Side-chain substitutions in a minibinder against a VOC domain protein

The binder covered a stretch of exposed β-strand, with its neighbouring strands and loops, on a VOC domain-containing protein from Alicyclobacillaceae. All structures and outcomes here were computed, and no affinity was measured.

Target sequence: MNFRVSDYMEDSFAFMRCFPNPYHHSFALGKSTRDNLNHINFMVTDINDIGIARNRMIDHNIPIVFGPGRHAPSDSIFLYFLDPDGLTNEYSFGMEEFPEQDARKPRMLEKSLDILDTWGGRTDPRFGTTGKIETVS

Starting binder sequence: GLIVLEYRGPFDRRRLDEIIREISRAVRNAPLSDAVVINVDLRQVEDPRDVARFARGLQRIVGRAKVSIAEANVILPS

Structure prediction before any mutation:
């Protein structure tokens, strides 16, 4: 396995990348266990696609549950929405990429109210919905 | 443990359908104490309908998974 640390956040998380995938993180390792959001991050290569998607979602009454905004750790611009099954999905652009050699050293990031969104946005109560069926055996 | 599923390259529709089945089996069979990471690069897929079909299949897998999906990343074609 070819994992490298992109950044730490306090002593709670490490954001991990997996070469040859150059993006800031494919996953995060946490010191204390929390339920992860099971979601898909659809990464676009053109910032215009975020704006177009936002407007298309509004026109088609697709719920936007967080964003547009910007994540501090990865520097990516994000947009979270609900799919037809009520699952949270993400569109994102511009996640920081690392070269194989001479990558910058990991930072120690502080938890703050704006770590999730440097643009100061807030989540809808439906953010983080896993899409699990409410009738649980 | 950590199970990493990574798919790159040009894919035709048949291969994309196979990838969905592979991911589905891996997620279904993973021990609940594991975490799964999924990375798929669709930039070389030319037909947007194939992209949409794949995305819908993956959404169903991730939404129904009992195991933790630590991250699922899909790079879309421009």
């Amino acid at each position: 396995m070819n994992f490298r640390v992109s950044d730490y956040m306090e002593d709670s998380f490490a954001f991990m990348r997996c070469f040859p995938n150059p993006y800031h993180h494919s996953f995060a390792l946490g010191k204390s266990t929390r339920d992860n959001l099971n979601h898909i991050n659809f990464m676009v290569t053109d910032i215009n696609d975020i704006g177009i998607a936002r407007n298309r979602m509004i026109d088609h009454n697709i719920p936007i549950v967080f964003g547009p905004g910007r994540h501090a750790p990865s520097d990516s611009i994000f947009l979270y929405f609900l799919d037809p099954d009520g699952l949270t999905n993400e569109y994102s652009f511009g996640m920081e990429e690392f070269p194989e050699q001479d990558a910058r050293k990991p930072r120690m990031l502080e938890k703050s109210l704006d770590i999730l969104d440097t643009w100061g946005g807030r989540t809808d109560p439906r953010f983080g919905t896993t899409g699990k069926i409410e009738t649980v055996s | 443990g950590l199970i990493v599923l990574e798919y790159r390259g040009p894919f035709d529709r048949r291969r994309l359908d196979e990838i969905i089945r592979e991911i589905s089996r891996a997620v279904r069979n993973a021990p609940l104490s594991d975490a799964v990471v999924i990375n798929v690069d669709l930039r070389q897929v030319e037909d947007p309908r194939d992209v949409a079909r794949f995305a819908r299949g993956l959404q169903r897998i991730v939404g129904r998974a009992k195991v933790s999906i630590a991250e699922a990343n899909v790079i879309l074609p421009s």

In the starting model, strand 3 of the 78-residue binder paired with the target strand carrying N41 and M43. Binder helix 2 lay over target I40 and F42, while binder strands 1 and 2 met target F3, S26 and F27. Each round was compared with the parent sequence, the best design up to that point. All mutations were in the binder.

Round 1. A72V altered a strand 3 alanine that rested on target I40 and shared backbone hydrogen bonds with target N41. The mutation was predicted to be tolerated, without benefit, and was not kept. Valine made the same contacts, while binder V62 lost touch with target H39. There appeared to be room for the larger side chain but little for it to gain.

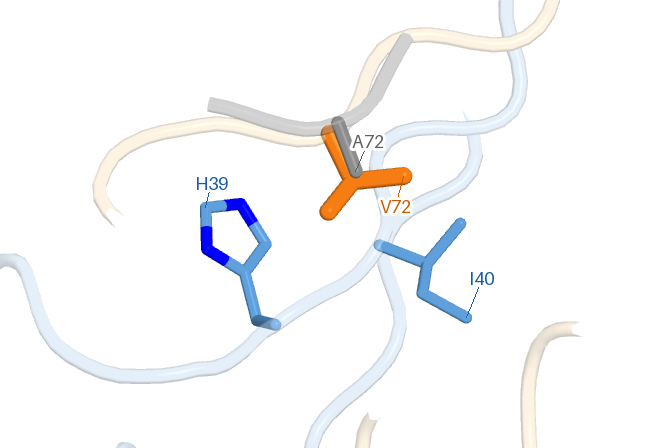
A72V beside target H39 and I40, with the old side chain gray, the new one orange and target residues blue. Throughout, dashed lines are the polar contacts of just the one model drawn; a bond that most other predictions lack is treated as absent in the text.

Round 2. N73Q lengthened a strand 3 side chain that hydrogen-bonded to target N41 and lay against target M43. The modelled interface improved, and the variant became the parent sequence. Glutamine kept the M43 contact but bonded to the backbone of target H25 instead of N41. Its extra methylene probably let the amide reach a better-placed partner.

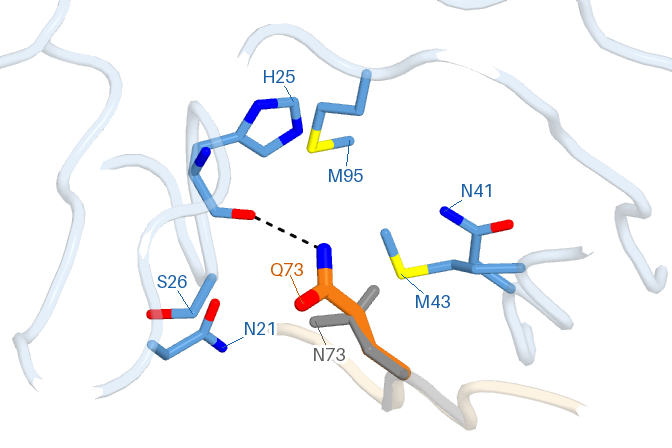
N73Q among target N21, H25, S26, N41, M43 and M95.

Round 3. L32Q and D34N changed a binder loop where L32 had no lasting target contact and D34 only grazed target R34. The pair ranked level with the parent and was dropped. Neither new residue engaged the target steadily, suggesting that these positions contributed little to the interface.

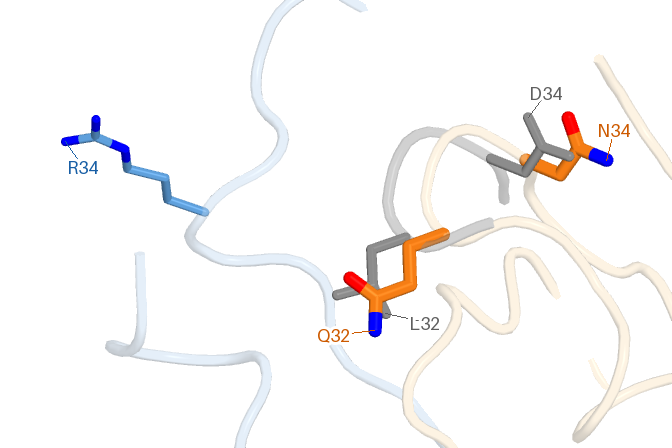
L32Q and D34N with target R34.

Round 4. E71M and I75L both fell in strand 3, where E71 lay against target S26 and F27, and I75 against target Y23. Predicted binding was essentially unchanged, so the parent stood. Both replacements kept those contacts, and binder S68 gained a hydrogen bond to target N36. The glutamate's charge seemed dispensable.

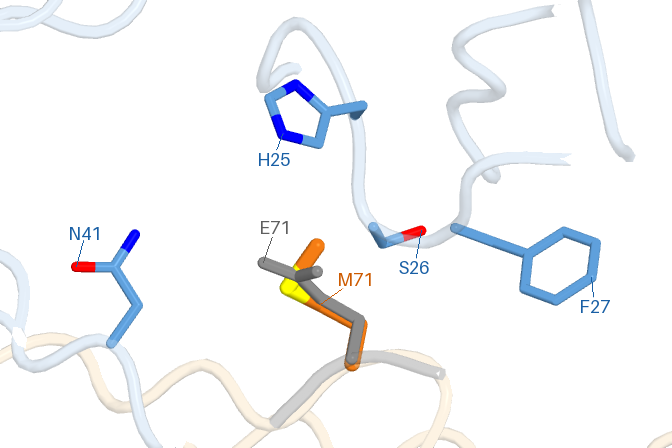
E71M near target H25, S26, F27 and N41.

Round 5. E71Y put an aromatic ring in place of the same glutamate beside target S26 and F27. It was expected neither to help nor to hurt, and was not retained. Tyrosine additionally reached target H25 and hydrogen-bonded to target N41, and binder R8 met target P20. These added contacts brought no evident advantage.

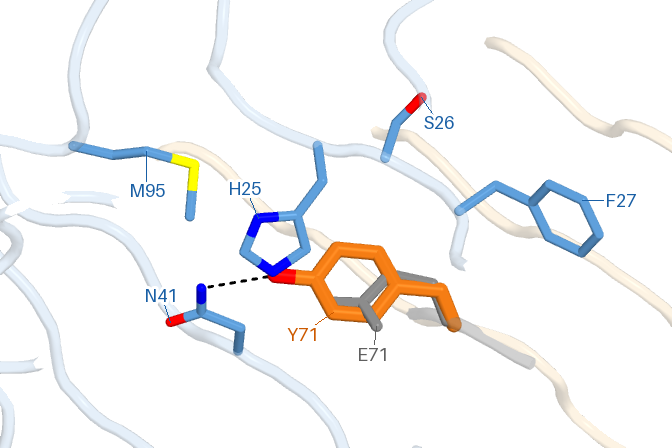
E71Y with target H25, S26, F27, N41 and M95.

Round 6. L32V shortened a loop residue lacking stable target contact, and I75M replaced the isoleucine touching target Y23. The ranking hardly moved, and the parent remained. V32 stayed unengaged, M75 still leaned on Y23, and binder R8 again met target P20. The Y23 contact apparently did not require a particular hydrophobic shape.

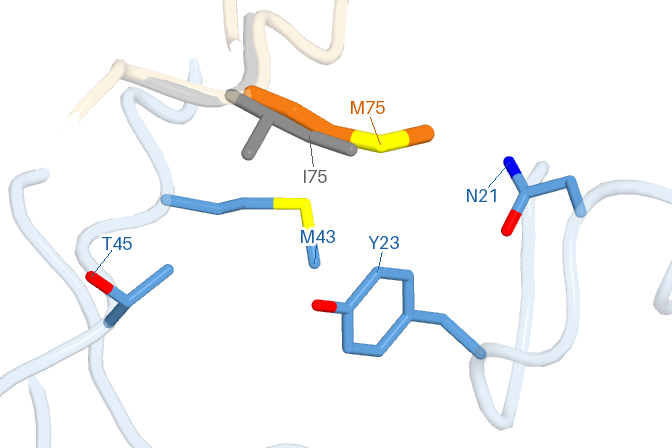
I75M near target N21, Y23, M43 and T45.

Round 7. L2I altered a strand 1 residue lying on target F3 and F27. It came with Q59S in helix 2, where glutamine contacted target I40, D83 and N89 and hydrogen-bonded to N89. Together they were predicted to be tolerated, but were not adopted. Isoleucine preserved both aromatic contacts, whereas serine gave up I40 and N89 and hydrogen-bonded to D83. Binder R56 lost its salt bridge to target D85, while binder V4, E6 and R64 gained contacts with target F3, P20 and I133, respectively. Gains and losses may have cancelled.

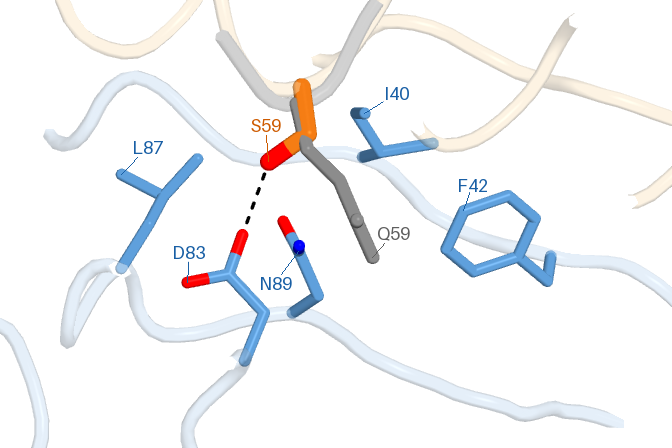
Q59S among target I40, F42, D83, L87 and N89.

Round 8. N39E in strand 2 was combined with A70V in strand 3. Binder N39 had only brushed target N21 and S26, and A70 had only brushed target F27. The double mutant was predicted to bind more tightly and became the parent sequence. E39 lay against N21 and S26 and hydrogen-bonded to both. The V70 backbone bonded to target N38 and H39, while binder I69 released N38, and binder A35 and V37 gained contacts with F27 and S26, respectively. Glutamate's longer reach and valine's preference for β-strands could each have contributed, but neither mutation was tested alone.

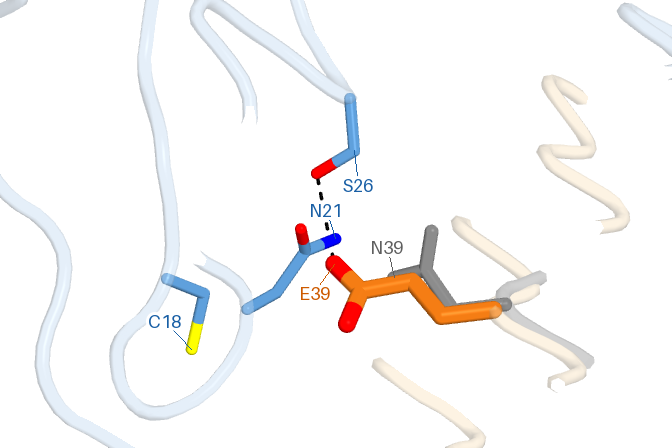
N39E with target C18, N21 and S26.

Round 9. E6R reversed the charge of a strand 1 residue that made only glancing contact with target P20. This variant ranked higher and was carried forward as the parent. Arginine lay along target M1 and hydrogen-bonded to the backbone of target C18. Its long side chain probably suited the site by offering both a nonpolar stem and a hydrogen-bond donor able to reach a backbone carbonyl, which glutamate lacks.

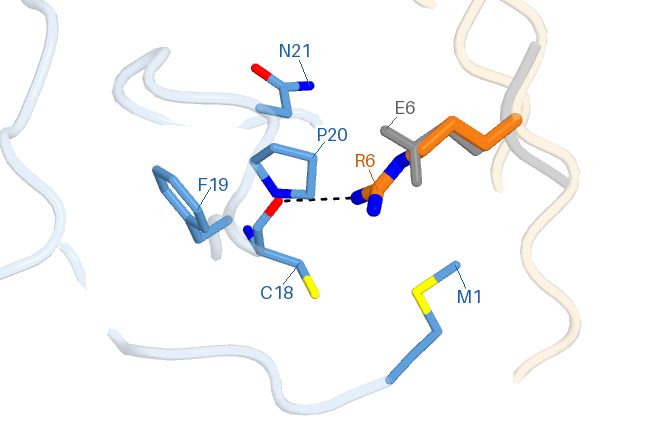
E6R beside target M1, C18, F19, P20 and N21.

Round 10. R8P replaced a loop residue without persistent target contact in the parent, and S78A changed the C-terminal residue, which skimmed target T45. The modelled interface was neither better nor worse, and both were discarded. P8 remained unengaged and A78 still only skimmed T45, consistent with peripheral roles.

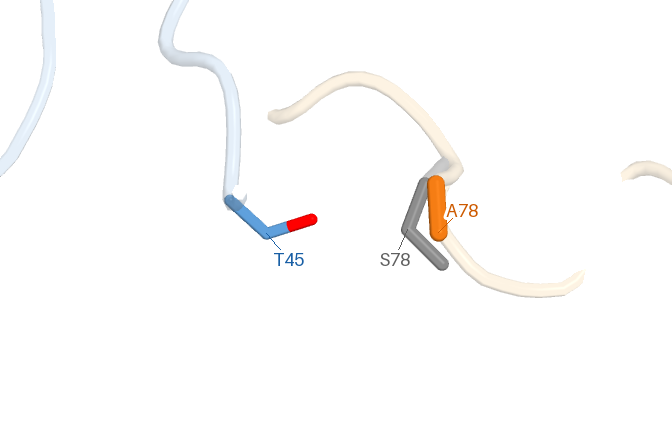
S78A next to target T45.

Round 11. E71G removed a strand 3 side chain that now rested on target F27. The variant ranked about the same and did not replace the parent. Glycine scarcely reached target S26 or F27. Binder V70 moved into contact with F27 but lost its bond to target N38, and binder A35 and V37 lost their recently gained contacts. With methionine and tyrosine also neutral, the side chain at position 71 appeared to matter little.

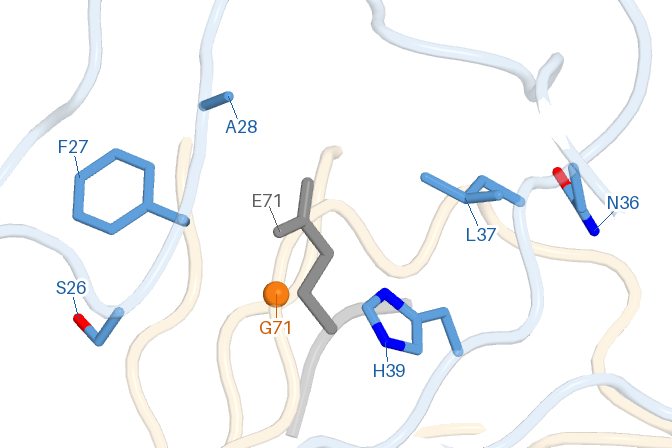
E71G near target S26, F27, A28, N36, L37 and H39.

Round 12. A55F enlarged a helix 2 alanine that sat against target F42. The modelled interface deteriorated, so alanine was kept. Phenylalanine touched target Y91 as well as F42, and binder I69 met target F27. The contacts alone did not explain the decline, although the ring may have crowded the space between helix and target.

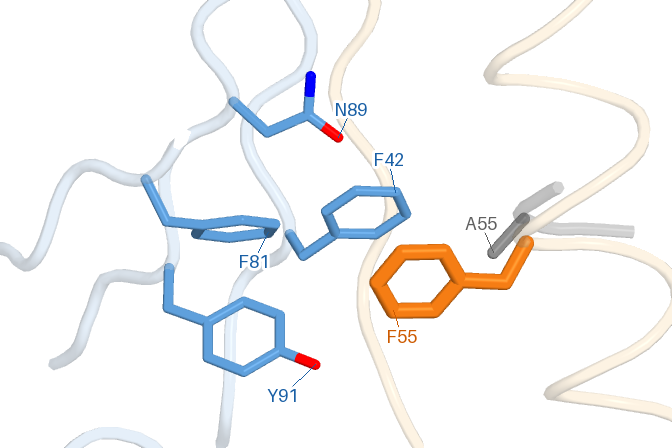
A55F among target F42, F81, N89 and Y91.

Round 13. L2Q and L76S made two leucines polar. L2 had contacted target F3 and F27, while L76, in strand 3, lay on target F42 and Y91 and paired its backbone with target M43. The combination was predicted to be severely damaging and was rejected. The binder could no longer be placed reliably, so no new contacts could be assigned. Loss of hydrophobic cover over the aromatic rings was a plausible cause, but the two effects could not be separated.

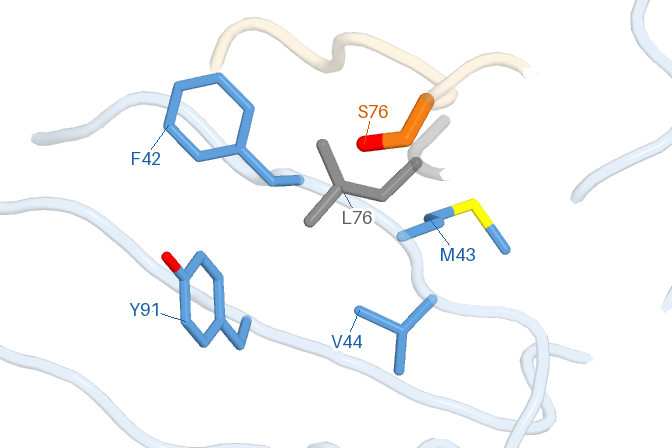
L76S with target F42, M43, V44 and Y91.

Round 14. L76R alone replaced the leucine lying on target F42 and Y91. It ranked far lower than the parent, which was retained. The modelled complex had no dependable arrangement. A charged group was probably a poor fit for this aromatic patch, and the result suggested that losing L76 might also have sufficed to explain round 13.

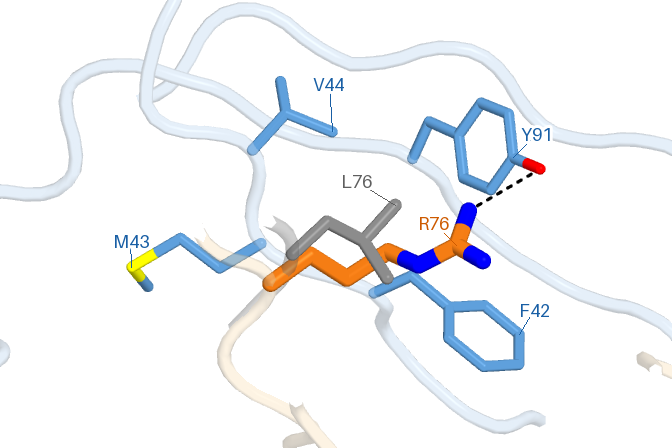
L76R with target F42, M43, V44 and Y91.

Round 15. A35S added a hydroxyl to a strand 2 residue touching target F27, and I75W enlarged the side chain on target Y23. Predicted binding held steady, and neither was kept. Serine maintained the F27 contact, while tryptophan spread across target N21, Y23 and M43. Like leucine and methionine before it, tryptophan was accommodated, perhaps because this site was fairly open.

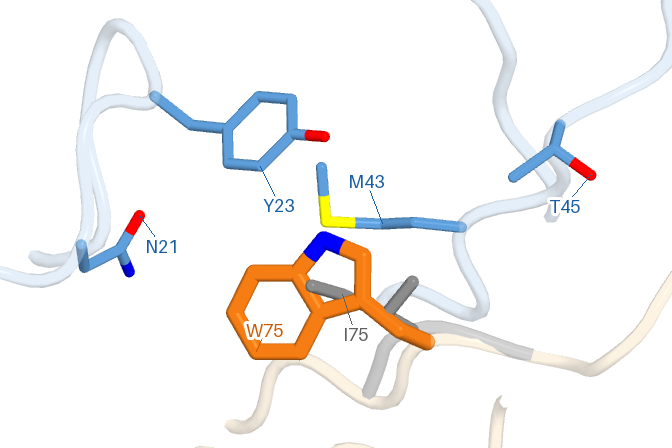
I75W near target N21, Y23, M43 and T45.

Round 16. V74D introduced an acid into strand 3, where valine contacted target F42 and formed backbone hydrogen bonds with target N41 and M43. The mutation was expected to hurt badly and was discarded. No trustworthy binding mode emerged. Aspartate would probably bury a charge against F42, and its low β-strand propensity may also have weakened the pairing.

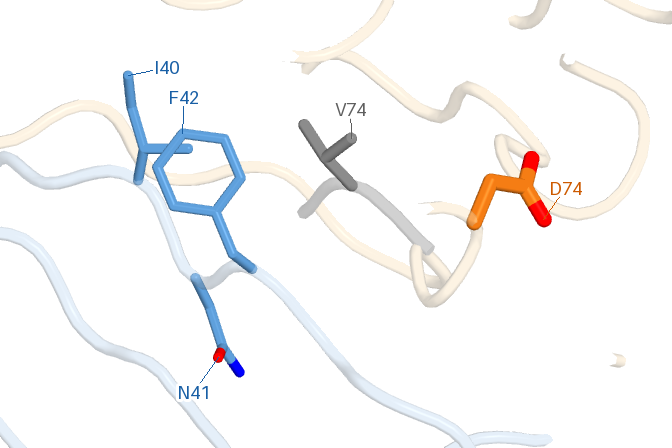
V74D overlaid on the parent's pose, with target I40, N41 and F42.

The best design was the round 9 variant, carrying E6R, N39E, A70V and N73Q. It ranked far higher than the starting binder, and its interface was predicted with confidence.

Final binder sequence: GLIVLRYRGPFDRRRLDEIIREISRAVRNAPLSDAVVIEVDLRQVEDPRDVARFARGLQRIVGRAKVSIVEAQVILPS

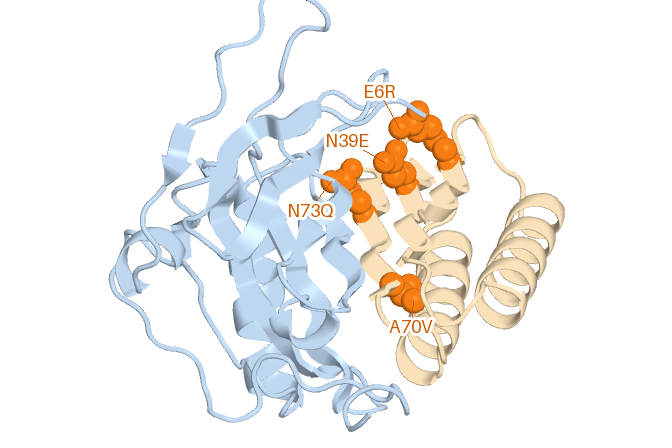
The final complex, with the target pale blue, the binder pale orange and side chains differing from the start as orange spheres.

The predictions favored a binder whose strand 3 paired, through positions 70, 72, 74 and 76, with the target backbone from N38 to M43. Hydrophobic side chains belonged on that strand's face toward target I40, F42 and Y91, especially V74 and L76, with small A55 nearby in the helix. Binder position 2 accepted leucine or isoleucine against target F3 and F27.

Around this core, the models preferred long polar side chains: binder Q73 reaching the target H25 backbone, R6 reaching the target C18 backbone and, in combination with V70, E39 bonding to target N21 and S26. Binder position 71 accepted very different residues, and position 75 a range of hydrophobic ones, without gain. The predictions argued against a bulky ring at binder position 55 and, most strongly, against aspartate at 74 or arginine at 76, where a charge would meet the target's aromatic surface.